Designing a minibinder against an NAD(P)-dependent oxidoreductase

Target, an NAD(P)-dependent oxidoreductase from the FCB group: MNVLITSGKTALSRALSADLSKEHNVVLTDLVDVETDCDFVKCELGHEGETETLVQGMDAIVHLAELPEELKSDEREIDFQTRCTYNIMHAAREKNVPHVIYISSLSLFASCDPNWNVTEVWAPRPTTESGPMARYLGEFTCREFAREHSVRVTCLRFGDIDGDGDTALTTEDAVKAIGKALVKNGPMWQVLHVQSDVANARFPTNQAKQTLGL

Starting binder: SIEELIENADNLSDEEKKELIKNYRLFEIADEYIRDMSETILIDFDELDRIKDDVREAIVEVINK

All structures and changes in binding described here were predicted by computation, and none was measured.

1. The replacement A30F, in the binder's second helix, was predicted to diminish binding greatly. The alanine had rested against target T82, and the phenylalanine reached beyond it to L137 and F140. Those target residues were already engaged, however: binder I34 lost its contact with L137, I43 lost F140, and D44 lost its salt bridge to target R143. The ring probably needed more room than this spot offered and gained its contacts at its neighbors' expense. The starting sequence remained the working design.

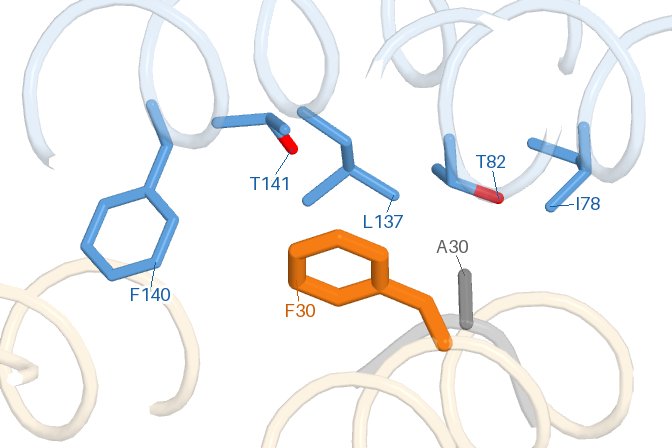
A30F is shown with target I78, T82, L137, F140 and T141, with the old side chain in gray, the new one in orange and the target's residues in blue. Here and below, any dashes link polar atoms that lie close in one sampled model; the description keeps to bonds found in a majority of the models.

2. With N23F, earlier in the same helix, computed binding went up. The asparagine had made a hydrogen bond to the backbone of target T128, whereas the phenylalanine lay against T128, E129, S130 and M133, where a target loop runs into a helix. Elsewhere, binder D54 and A58 gained contacts with target P126 and T127, and I59 lost T128. Binder K22 gave up close packing with target D74 and gained a salt bridge to E75. A hydrogen bond must compete with water, so covering this patch with a broad nonpolar ring was plausibly worth more. This variant became the working design.

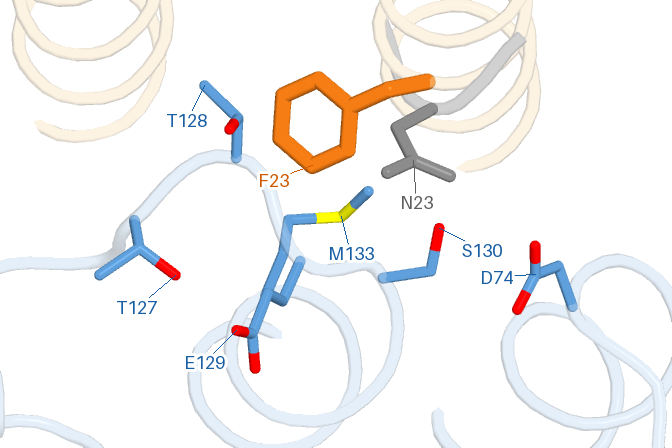
N23F is shown with target D74, T127, T128, E129, S130 and M133.

3. The A30G variant outperformed the working design in silico. Both alanine and glycine only grazed target I78, T82 and L137, so the contacts of position 30 itself did not explain the result. The gains appeared elsewhere: binder I29 met target I78, I41 met E144, and D54 formed a hydrogen bond to Y136. Glycine usually costs a helix some stability, but removing the methyl group may have let this one settle more snugly on the target, a reading that also fits the poor result with phenylalanine. The working design now carried N23F and A30G.

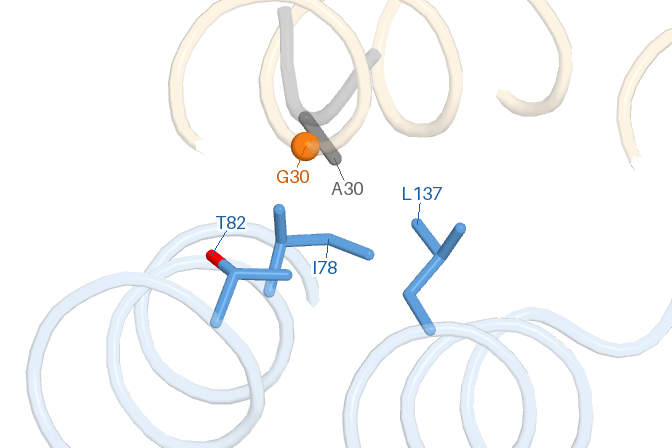
A30G is shown with target I78, T82 and L137.

4. D44Y, in the loop between the binder's second and third helices, ranked far worse. The aspartate had formed a salt bridge with target R143, while its backbone made a hydrogen bond to E144. The variant could not be placed on the target with confidence, so no new contacts could be read from it. Tyrosine is much larger and lacks the negative charge that suits an arginine partner. Losing that pairing, disturbing the loop's shape, or both may have been responsible, and D44 was kept.

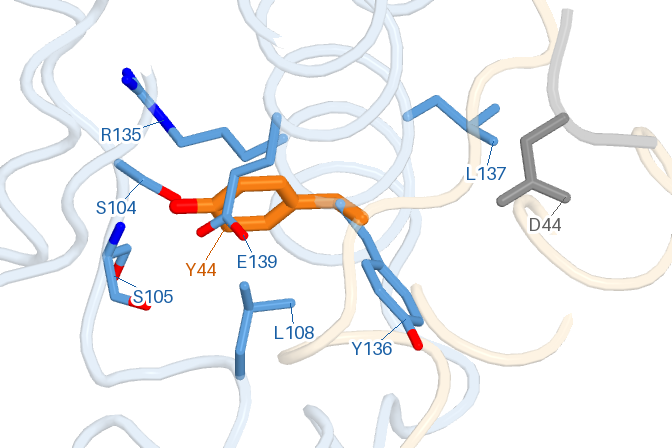
D44Y is shown with the variant laid onto the earlier design's pose, alongside target S104, S105, L108, R135, Y136, L137 and E139.

5. The calculation disfavored L26A, in the second helix. Leucine had lain against target D74, E75 and I78, and alanine kept the acidic residues but fell short of I78. Binder I29 also lost I78, K22 lost its salt bridge to target D74, and E47 lost contact with R143. Binder V55 picked up target M133, but E19 came close to the similarly charged D74. Leucine's length probably served to cover the hydrophobic I78 and to brace this end of the helix, and it stayed in the working design.

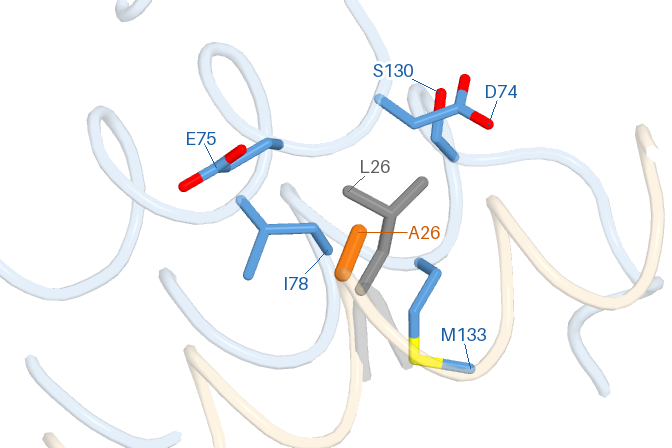
L26A is shown with target D74, E75, I78, S130 and M133.

6. E61Q, in the third helix, left computed binding about the same. The glutamate had formed a salt bridge with R125 in a target loop, whereas the neutral glutamine found no stable partner. Binder I41 also lost contact with target E144. Salt bridges open to water often contribute little, because both charges are well solvated when apart, and that may have been the case here. The replacement was not carried forward.

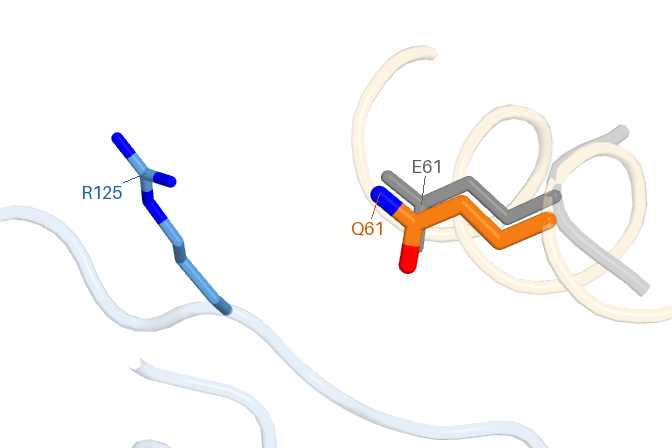
E61Q is shown with target R125.

7. The K22A variant ranked about level with the working design. The lysine, in the second helix, had paired with target D74, and the alanine made no lasting contact with the target. Binder I41 again lost target E144. The charge pair therefore seemed dispensable, which suggested that its loss alone had not caused the decline with L26A. With nothing gained, K22 was retained.

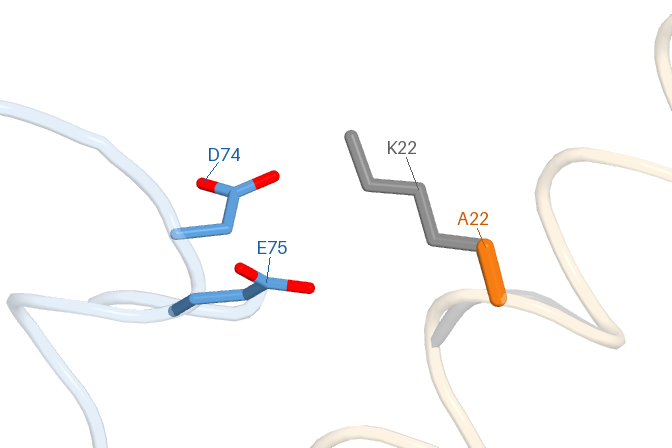
K22A is shown with target D74 and E75.

8. Replacing a glutamate in the third helix, E47Q, made little difference in silico. The glutamate had touched target F140 and R143, and the glutamine kept only F140. The two side chains have nearly the same shape, and either can lay its methylene groups against an aromatic ring. The negative charge apparently added little here, perhaps because binder D44 already paired with R143. The working design was unchanged.

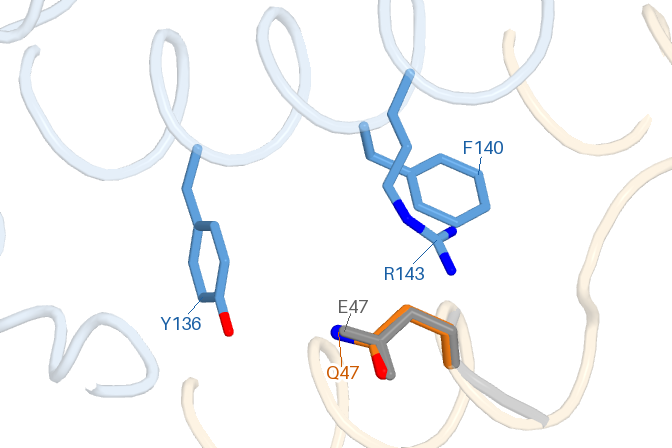
E47Q is shown with target Y136, F140 and R143.

9. Computed binding went down with F23T. Threonine stayed against target T128 and made a hydrogen bond to its backbone, as the original asparagine had, but it no longer reached E129, S130 or M133. Binder A58 lost target T127 and I41 lost E144, while K22 moved against D74 and E47 gained a salt bridge to R143. The short polar side chain probably left bare much of the surface that the ring had covered, so F23 stayed.

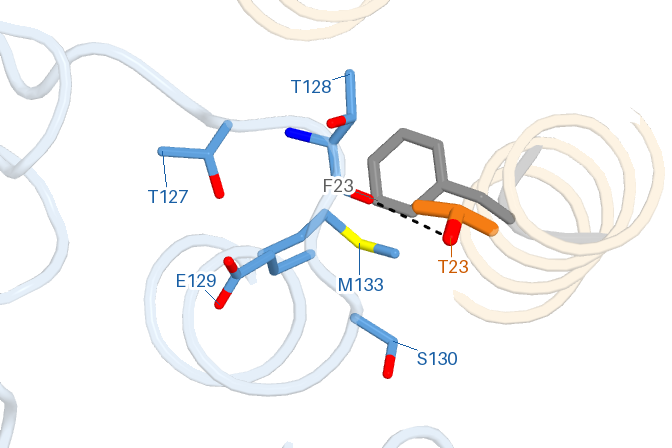
F23T is shown with target T127, T128, E129, S130 and M133.

10. L42A, in the binder's loop between the second and third helices, was predicted neither to boost nor to diminish binding appreciably. Leucine had made a hydrogen bond to target R147 through its backbone, and alanine made the same one. A main-chain interaction can survive a change of side chain as long as the loop holds its shape, which probably explained the tolerance. The working design kept its leucine.

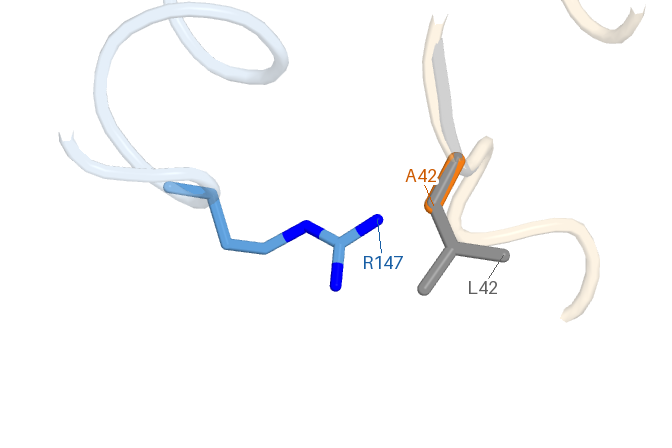
L42A is shown with target R147.

11. The calculation showed no clear preference for or against D31V, in the second helix. Aspartate had only brushed target L137, and valine came no closer, while binder I29 lost its contact with target I78. A hydrophobic side chain mainly helps when it can be buried against something, and this position seemed too far from the target for that. The replacement was set aside.

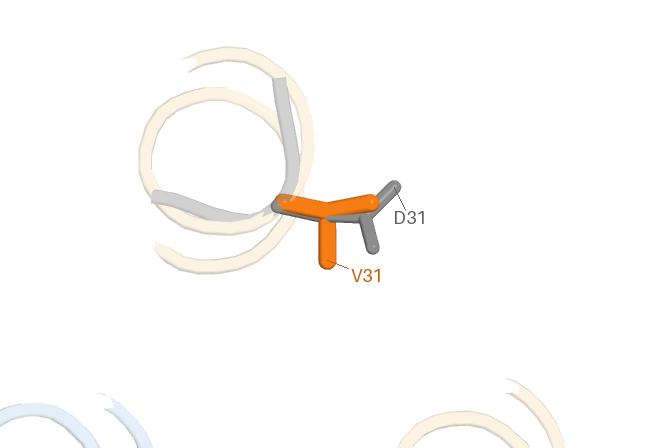
D31V is shown with no target residue near enough to be drawn.

12. The M37L variant performed much like the working design in silico. Methionine, late in the second helix, had reached both target Y86 and T141. The shorter, branched leucine held only Y86, and binder I29 lost target I78. Either nonpolar side chain apparently sufficed against the tyrosine, with the extra reach to T141 counting for little. M37 was retained.

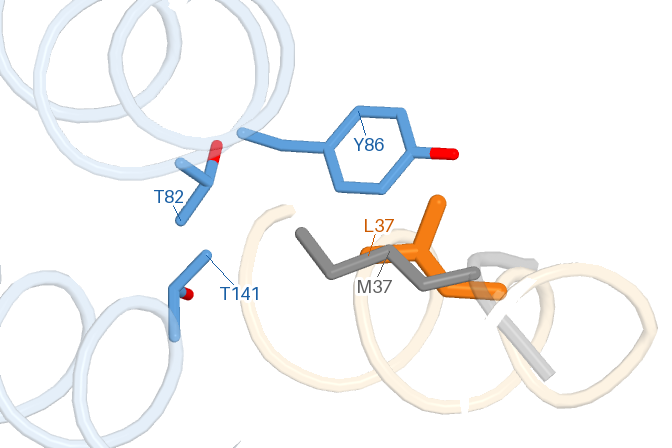
M37L is shown with target T82, Y86 and T141.

13. The replacement F23Q ranked worse. In place of the ring's packing across target T128, E129, S130 and M133, glutamine made hydrogen bonds to D74 and to the side chain and backbone of S130. Binder L26 gained target S130 and D44 gained F140, but E19 approached the like charge of D74. Binder E47, D54 and E61 lost their respective links to target R143, Y136 and R125. Like asparagine and threonine, glutamine offered hydrogen bonds yet trailed phenylalanine, suggesting that this patch rewarded nonpolar coverage more. F23 remained in the working design.

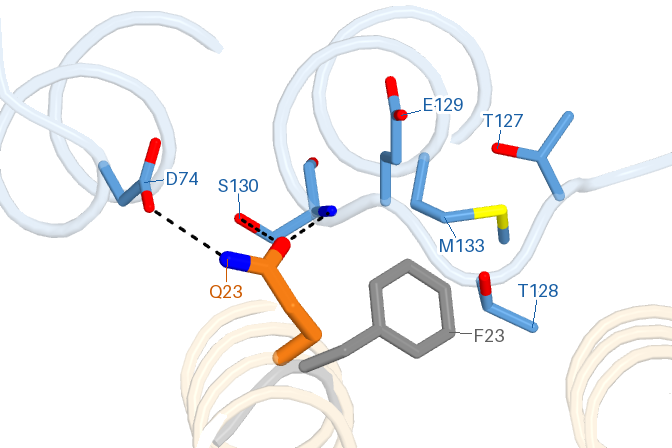
F23Q is shown with target D74, T127, T128, E129, S130 and M133.

14. With D31A, computed binding was essentially unchanged. Alanine, like the aspartate it replaced, made only glancing contact with target L137. Acidic, branched nonpolar and small side chains had now all fared alike at this position, as expected of a residue that contributes little to the interface. The replacement was not adopted.

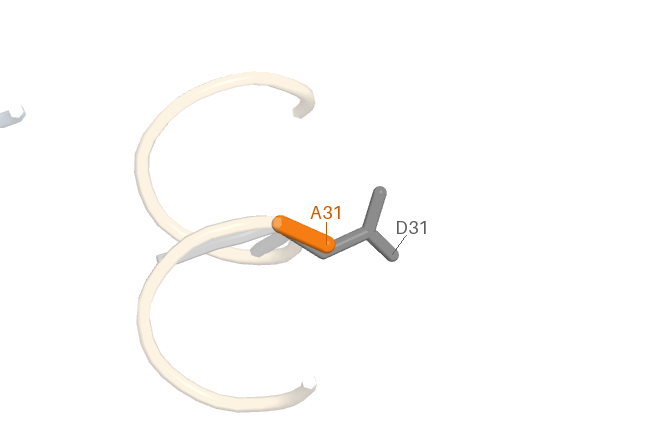
D31A is shown with no target residue near enough to be drawn.

15. E61D ranked about the same as the working design. Aspartate kept the negative charge but, being a methylene group shorter, did not maintain the salt bridge to target R125 or any other steady contact. Removing the charge and shortening the side chain had each broken this pair at no clear cost, which supported the inference that it contributed little. E61 was kept.

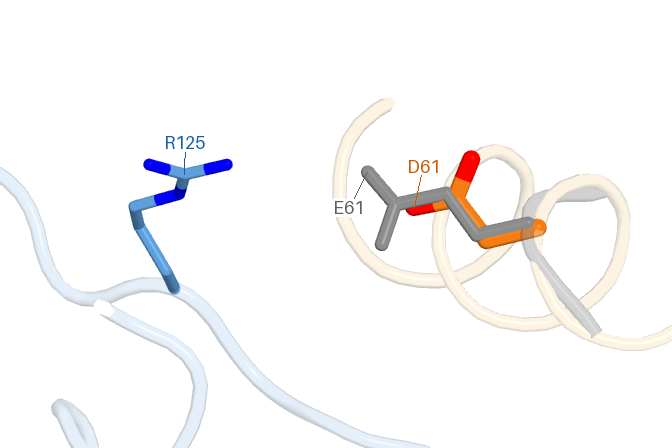
E61D is shown with target R125.

The best design overall carried N23F and A30G. It ranked far better than the starting binder, and its interface was predicted with confidence.

Final binder: SIEELIENADNLSDEEKKELIKFYRLFEIGDEYIRDMSETILIDFDELDRIKDDVREAIVEVINK

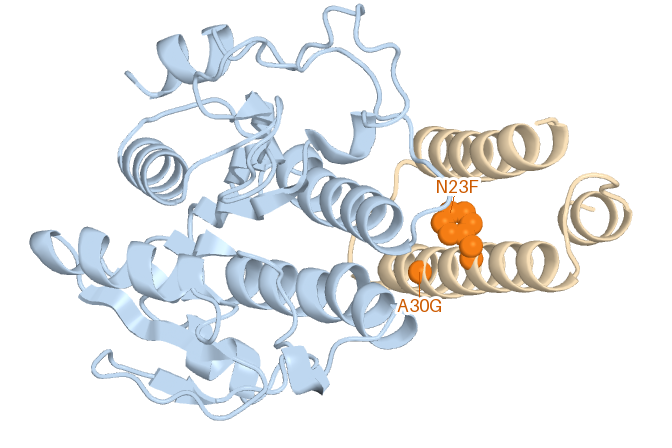
The whole final complex is shown with the target in pale blue, the binder in pale orange and the side chains that differ from the start as orange spheres.

For this target, the predictions favored a close, largely nonpolar fit along the binder's second helix, with support from the following loop and third helix. Binder position 23 did best with an aromatic ring spread over target T128, E129, S130 and M133. Position 26 favored a hydrophobic side chain long enough to reach target I78, and position 30 favored glycine, next to I78, T82 and L137. At position 44, aspartate, paired with target R143, was strongly preferred to tyrosine. Position 37 accepted either methionine or leucine against target Y86.

The modelled interface also rested on residues that were never varied, so their preferences remained untested. Binder F27, I34, I43, L48 and I51 together covered target M133, Y136, L137 and F140, and I41 lay against F145. Binder Y33, T40 and D54 made hydrogen bonds to target D79, Y86 and Y136, respectively.

The predictions allowed more freedom at binder positions 22, 31, 42, 47 and 61, where none of the replacements tried mattered much. They argued against bulk at position 30, smaller polar side chains at 23, trimming the leucine at 26, and exchanging the aspartate at 44 for a large neutral ring.